The target is an S1 motif domain-containing protein from Micrococcales, and the sequence used here may be a single domain of it.

Target sequence: MDPDWIEHRRSDDRERVGWMKPVDDGFVAIDLLGRPRTGVVDWLHAEETLDALGIGYLADPYELRLESGDWLRVRIAEVSSASVRVKKDDWGDMSAPQIYYEVPFPVHEDLLRSLSRPDGR

The binder is a nanobody (VHH) of 123 residues, numbered sequentially along the chain rather than by an antibody scheme.

Starting sequence: QVQLVESGGGLVQAGGSLRLSCAASGFTFNNYIMGWYRQAPGKEREFVAAIWILRNTTYYADSVKGRFTISRDNAKNTVYLQMNSLKPEDTAVYYCAVRLLGSGGSQSSGTYWGQGTQVTVSS

Modelled complex:
């Protein structure tokens, strides 16, 4: 993780919701997957964007690009500033094998992409 | 507790100048971002200018670049906004704001606000 990123936590529950990345003309809001969620904005706009996003997007369905080039339906299992662990989506089948993959942080869309609308644009 | 006290607002003719001050207290860190937002009636709050004290980096909204200058007094936790070539569109309540940054990132979330100072630019 870039050491210049400024951690942002919500004031009401102190939950980490992302970072502000300083750039020459302002800040970029960075979500928990390391993805930019704004262009260059002032710090308050970046904070408000992260507060509004929360962490709920981590529960969305995603696709992981396999070495074969195929896309596999996955769910996010764990996030950290070092990596993102995803699990093959078993649609709640308790008998399915538990298959996990590690994705480097920050996440790139060519490896892990959301099946939901990314930011409601 | 963090407190911000603005001063320097008032009534001025278009083309004129004002200097706003914001004195901050209630913290001991030298790593913070401090600056100004403004809000005119019926409009959303608008960013004006900010300075990241530790890095001495300044930021300006496009609408004020070249006309407004943010500066600081290193001996005090005080920032200034020199507003030149004022236009009626600059009429607003100007709010001082500060975001404290701790070592290794954030020690507290959110932004602290002053009570605001009115700037009115007449044509």
């Amino acid at each position: 993780m870039d050491p210049d990123w400024i951690e942002h936590r919500r004031s009401d529950d102190r939950e980490r919701v992302g970072w502000m990345k300083p750039v020459d003309d302002g800040f970029v809001a960075i979500d928990l997957l390391g993805r930019p969620r704004t262009g260059v904005v002032d710090w308050l706009h970046a904070e408000e964007t992260l507060d509004a996003l929360g962490i709920g997007y981590l529960a969305d369905p995603y696709e992981l690009r396999l070495e074969s080039g195929d896309w596999l339906r996955v769910r996010i299992a764990e996030v950290s500033s070092a990596s993102v662990r995803v699990k093959k989506d078993d649609w709640g089948d308790m008998s399915a094998p538990q298959i996990y993959y590690e994705v480097p942080f920050p996440v790139h869309e060519d490896l892990l992409r959301s099946l939901s609308r990314p930011d409601g644009r | 507790q963090v407190q911000l006290v603005e001063s320097g607002g008032g009534l001025v003719q278009a083309g004129g100048s004002l200097r706003l001050s914001c004195a901050a207290s209630g913290f001991t860190f030298n790593n913070y971002i401090m600056g100004w937002y403004r809000q005119a009636p019926g409009k959303e709050r608008e960013f004006v200018a900010a300075i990241w004290i530790l890095r001495n980096t300044t930021y300006y909204a496009d609408s004020v670049k070249g006309r407004f200058t943010i500066s600081r007094d290193n001996a005090k936790n005080t920032v200034y906004l020199q507003m030149n070539s004022l236009k009626p569109e600059d009429t607003a309540v100007y709010y001082c704001a500060v975001r404290l940054l701790g070592s290794g990132g954030s020690q507290s979330s959110g932004t602290y606000w002053g009570q605001g100072t009115q700037v009115t630019v007449s044509s």

The site on the target combines helical residues (W43, L44, E47, E48), strand residues (I6 to R9, M20, P22, F27) and loop residues, including D4, S11, R14, D25, G26 and D42. All structures and outcomes described here are computed predictions, and none is an experimental measurement. Each candidate is compared with the parent sequence, meaning the best design up to that point.

## Candidate 1: G110D/T111V

Both substitutions fall in the binder's CDR3, where G110 grazes target E47 and T111 hydrogen-bonds to target W43. G110D/T111V is likely a large setback for predicted binding.

No reliable pose emerges. Aspartate would put a negative charge near E47, and valine lacks threonine's hydroxyl. Either could be responsible, and the pair does not separate them.

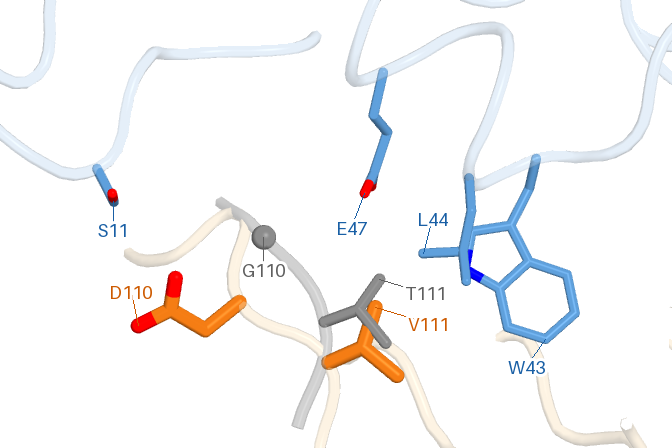
G110D/T111V near target S11, W43, L44 and E47, with old side chains in gray, new ones in orange and target residues in blue. Dashes in these pictures mark polar contacts in a single prediction; a bond that most other predictions lack is treated as absent in the text.

## Candidate 2: S106Y

Binder S106, in CDR3, has no lasting contact with the target. The predicted affinity of the S106Y variant comes out about even with the parent sequence, which is kept.

Tyrosine finds no lasting contact either, so its ring probably adds bulk where there is nothing to pack against.

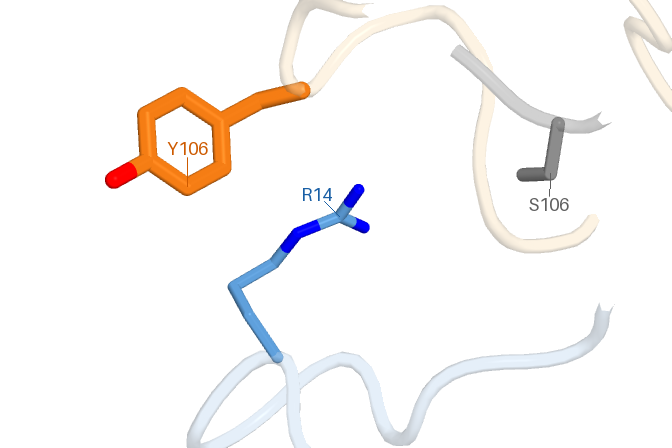
S106Y and target R14, with the old binder laid onto the new pose.

## Candidate 3: I33L

Binder I33, in CDR1, packs against the rings of target F27 and W43. Applied to the parent sequence, I33L strongly favors binding in the model, and it is carried forward.

Leucine touches the same residues, so the contacts alone do not explain the gain. It branches farther from the backbone than isoleucine and may fit these aromatic surfaces more comfortably.

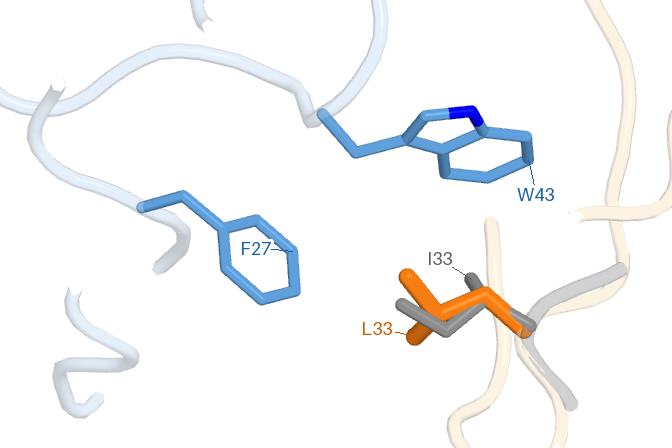
I33L with target F27 and W43.

## Candidate 4: L101A

Binder L101, in CDR3, rests against target I6. With L101A, predicted affinity worsens sharply, and leucine stays.

The complex cannot be modelled with confidence. Alanine is probably too short to cover I6, which suggests that this hydrophobic contact helps anchor the loop.

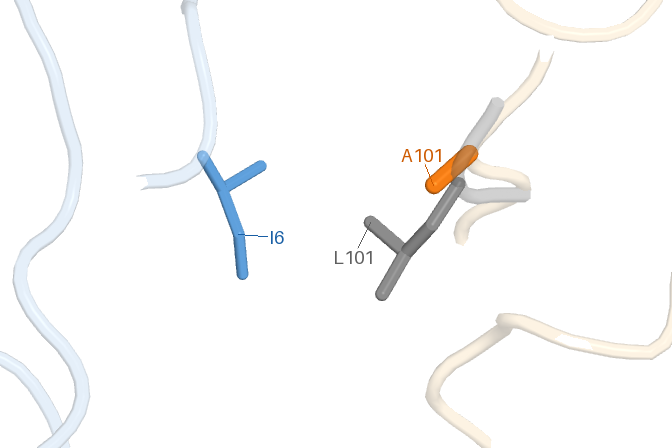
L101A and target I6, with the variant laid onto the earlier design's pose.

## Candidate 5: G35Y/Y59Q

Binder G35, in CDR1, only brushes target W43, while Y59, in CDR2, lies against target D25, G26 and F27. The G35Y/Y59Q change seems to hurt predicted binding badly.

There is no dependable pose to inspect. Tyrosine may crowd the space by W43, and glutamine gives up a flat aromatic surface at position 59. The loss cannot be assigned to either from this candidate.

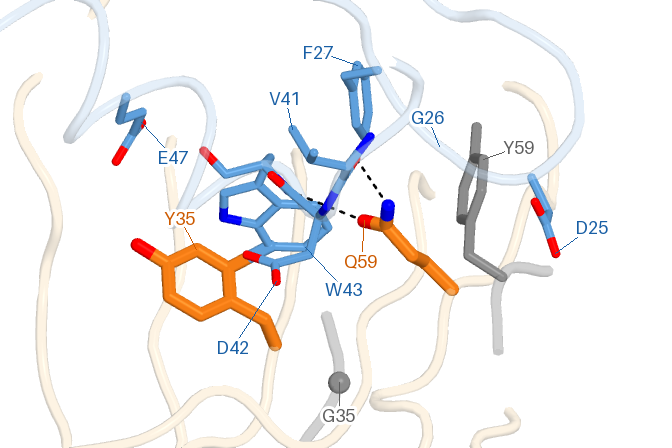
G35Y/Y59Q among target D25, G26, F27, D42 and W43.

## Candidate 6: S109R/T111V

In the binder's CDR3, S109 lightly touches target R9 and R14, and T111 makes its hydrogen bond to W43. Should the binder carry S109R/T111V, its affinity is expected to fall steeply.

The binder's placement becomes uncertain. An arginine beside the target's own arginines could be repelled. T111V also appears in candidate 1, which casts suspicion on the missing hydroxyl, but each time it has a plausibly harmful partner.

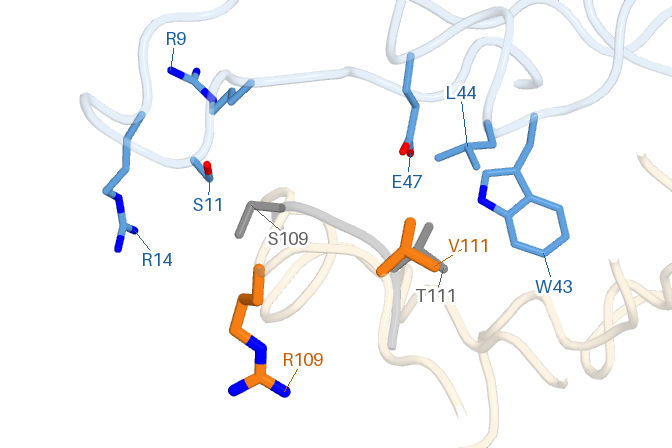
S109R/T111V near target R9, R14, W43 and E47.

## Candidate 7: L101F

This substitution returns to the CDR3 leucine that covers target I6. L101F is likely a wash for predicted binding, so the parent sequence is unchanged.

Phenylalanine packs on I6 as leucine does. Taken with L101A, this suggests that the position needs hydrophobic bulk but gains little from a ring.

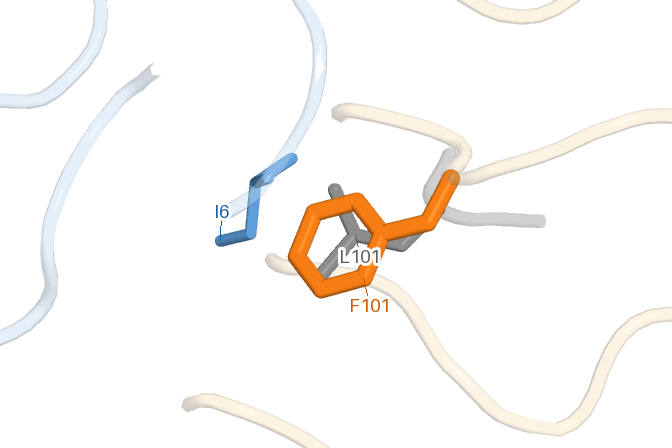
L101F with target I6.

## Candidate 8: L101I/T111G

In the parent sequence, L101 contacts target I6 and T111 hydrogen-bonds to target W43. The computed affinity of the L101I/T111G variant comes out behind.

Isoleucine still reaches I6, whereas glycine at 111 has no stable contact. The lost hydrogen bond is the more visible explanation, though isoleucine's different shape may also cost something.

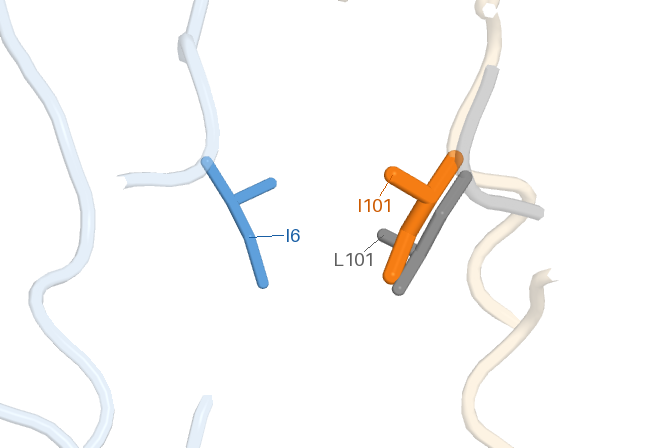
L101I with target I6.

## Candidate 9: R55P/S108G

Binder R55, in CDR2, packs against target D4 and forms a salt bridge with it. S108, in CDR3, just reaches target R14. Applied to the parent sequence, R55P/S108G is predicted to disfavor binding heavily.

The model settles on no trustworthy pose. Proline removes the positive charge and restricts the CDR2 backbone, while glycine could loosen CDR3. R55P gives up the more substantial contact, but it is not tested alone.

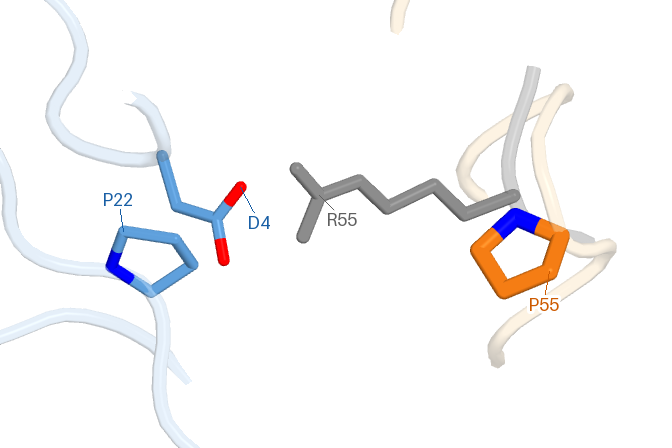
R55P with target D4 and P22, the variant laid onto the earlier design's pose.

## Candidate 10: G35L

Here the CDR1 glycine that skims target W43 is changed on its own. With G35L, modelled affinity drops a long way.

No convincing complex forms. Glycine may matter for the room it leaves, with leucine intruding on W43 or on neighboring binder side chains.

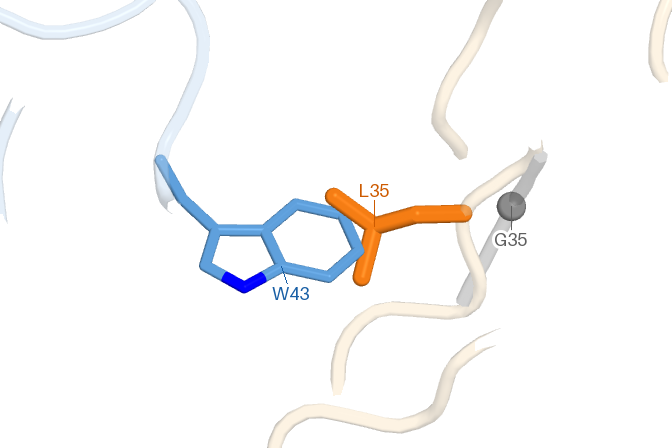
G35L and target W43, with the variant laid onto the earlier design's pose.

## Candidate 11: Y59F

Binder Y59 lays its CDR2 ring against target D25, G26 and F27. The Y59F change seems to hurt predicted binding, so tyrosine is retained.

Phenylalanine keeps the same packing partners, and binder S109 gains a contact with target R9. The contacts do not account for the decline. Tyrosine's hydroxyl may suit the edge of this acidic loop, although it shows no hydrogen bond to the target.

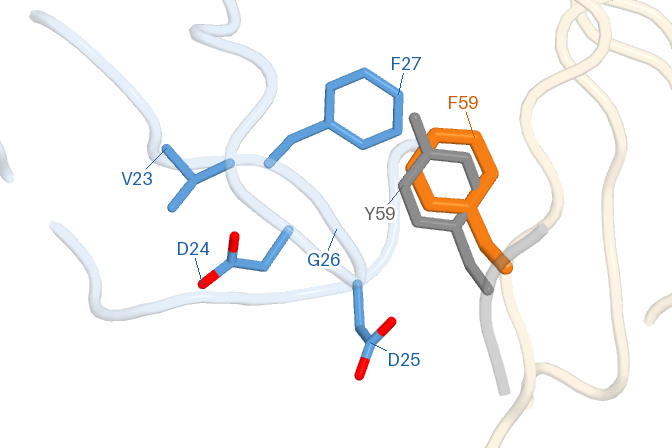
Y59F beside target V23 to F27.

## Candidate 12: G35S

This substitution puts a small polar side chain at the CDR1 glycine next to target W43. Should the binder carry G35S, its affinity is predicted to fall sharply.

Again the pose is unreliable. Serine, leucine and tyrosine (the last in a pair) all fare badly here, suggesting that there is almost no spare room or that the binder's own structure depends on glycine.

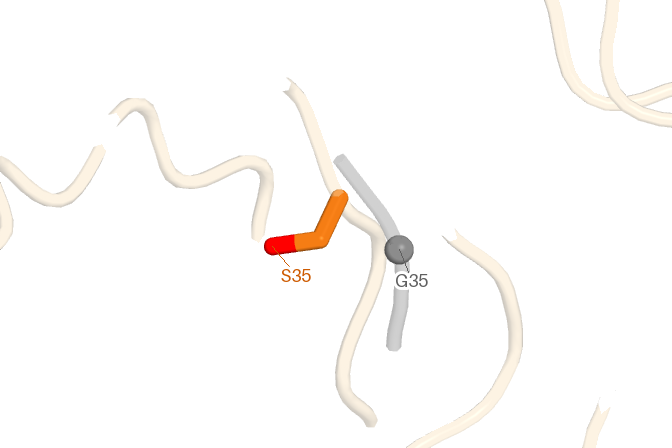
G35S, with no target residue close enough to be drawn.

## Candidate 13: R99Y/L101F

Binder R99, in CDR3, forms a salt bridge with target E47, hydrogen-bonds to the backbone of E7 and packs against W43 and E47. L101 sits on target I6. R99Y/L101F is likely an improvement in predicted binding, and it becomes the parent sequence.

Y99 gives up the salt bridge and the E7 bond, but hydrogen-bonds to target H8 and packs against H8, M20, W43 and E47. F101 stays on I6. Because L101F alone is about neutral on the same parent, the gain probably comes from R99Y. A ring with a polar tip may fill this partly hydrophobic space better than a flexible, charged chain.

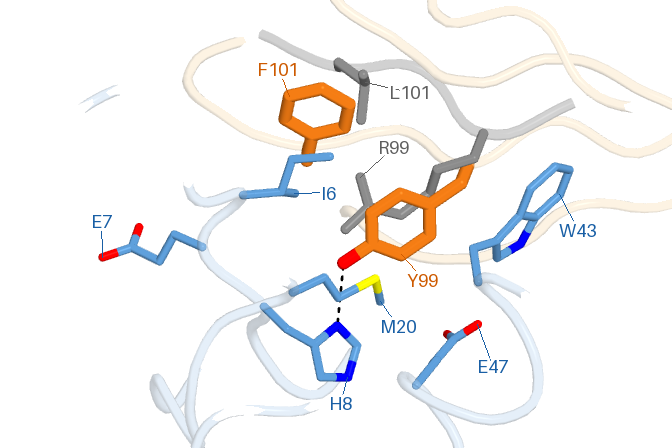
R99Y/L101F with target I6, E7, H8, M20, W43 and E47.

## Candidate 14: F29S/S109L

Binder F29, in CDR1, makes no persistent target contact, and S109, in CDR3, now grazes target R9 and S11. The predicted affinity of the F29S/S109L variant comes out ahead, and both substitutions are carried forward.

S29 also stays clear of the target. L109 packs against target S11 and R14, and the backbones of binder G104, G105 and Q107 gain hydrogen bonds to R14. Leucine may settle the loop around that arginine, but an indirect contribution from F29S cannot be excluded.

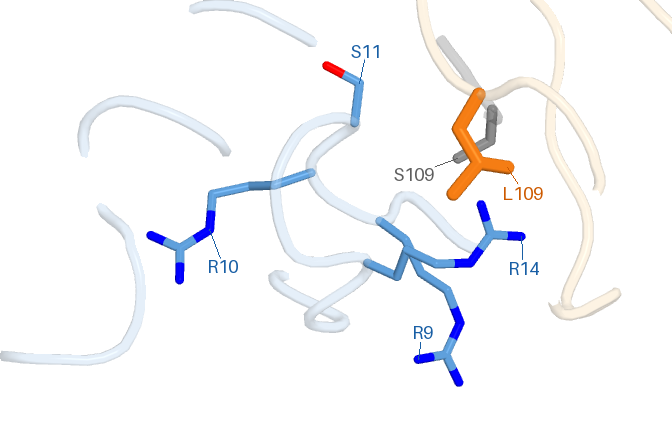
S109L beside target R9, R10, S11 and R14.

## Candidate 15: Y59W/L109A

Binder Y59 covers target D25, G26 and F27, while L109 lies against target S11 and R14. Applied to the parent sequence, Y59W/L109A disfavors binding in the model and is not kept.

W59 retains tyrosine's partners, reaches target P22 and hydrogen-bonds to the backbone of V23. However, A109 only grazes R9 and S11, binder W52 loses its packing on F27, and G104 loses its bond to R14. The larger ring may displace W52, or the shorter side chain at 109 may release CDR3. The new contacts evidently do not make up for the losses.

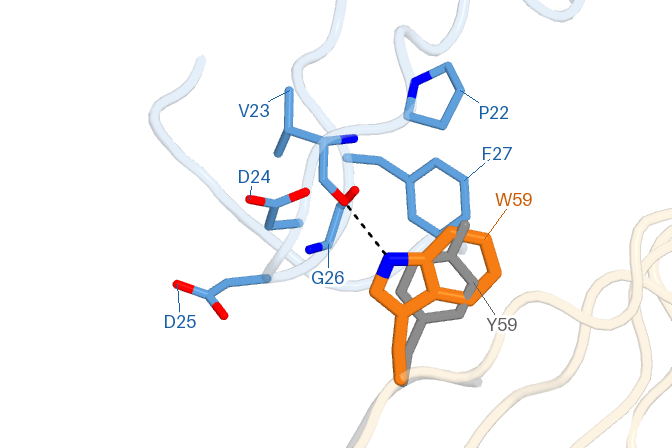
Y59W beside target P22 to F27.

## The resulting design

The best design overall is candidate 14, which carries F29S/I33L/R99Y/L101F/S109L. It has a confidently modelled interface and is predicted to bind far better than the starting nanobody.

Final sequence: QVQLVESGGGLVQAGGSLRLSCAASGFTSNNYLMGWYRQAPGKEREFVAAIWILRNTTYYADSVKGRFTISRDNAKNTVYLQMNSLKPEDTAVYYCAVYLFGSGGSQSLGTYWGQGTQVTVSS

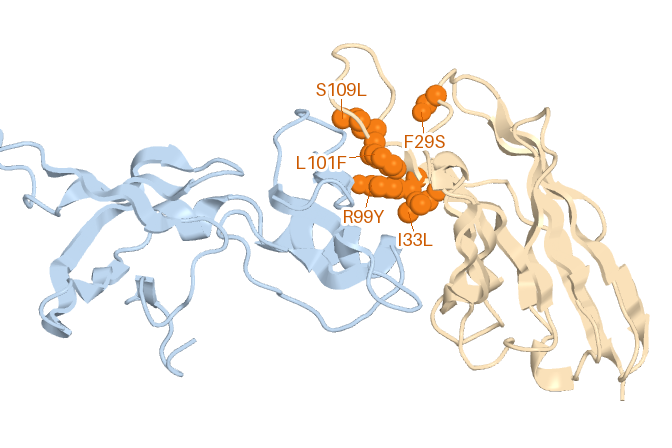
The whole final complex, with the target in pale blue, the binder in pale orange and side chains that differ from the start as orange spheres.

## What this target wants

The predictions favor close hydrophobic packing around target W43, F27 and I6. Leucine at binder position 33 touches each of them in the final model, and leucine or phenylalanine at 101 covers I6. Tyrosine is favored at 99, where it reaches H8 and M20, and at 59, against the D25 to F27 stretch. Leucine at 109 accompanies a CDR3 backbone that hydrogen-bonds to R14.

Polar contacts surround this core. Binder T111 hydrogen-bonds to W43 and E47, R55 pairs with D4, and K65 pairs with D25. T111 and R55 look worth keeping, although they are only changed in pairs. Binder Y37, F47, A50, A97 and W113 cover target D42 to L44, and W52 packs on I6, P22 and F27, but none of these is varied.

The predictions argue against replacing G35, trimming 101 to alanine or removing the hydroxyl of Y59. More tentatively, they disfavor proline at 55 and placing like charges near target E47 or the arginines R9 and R14.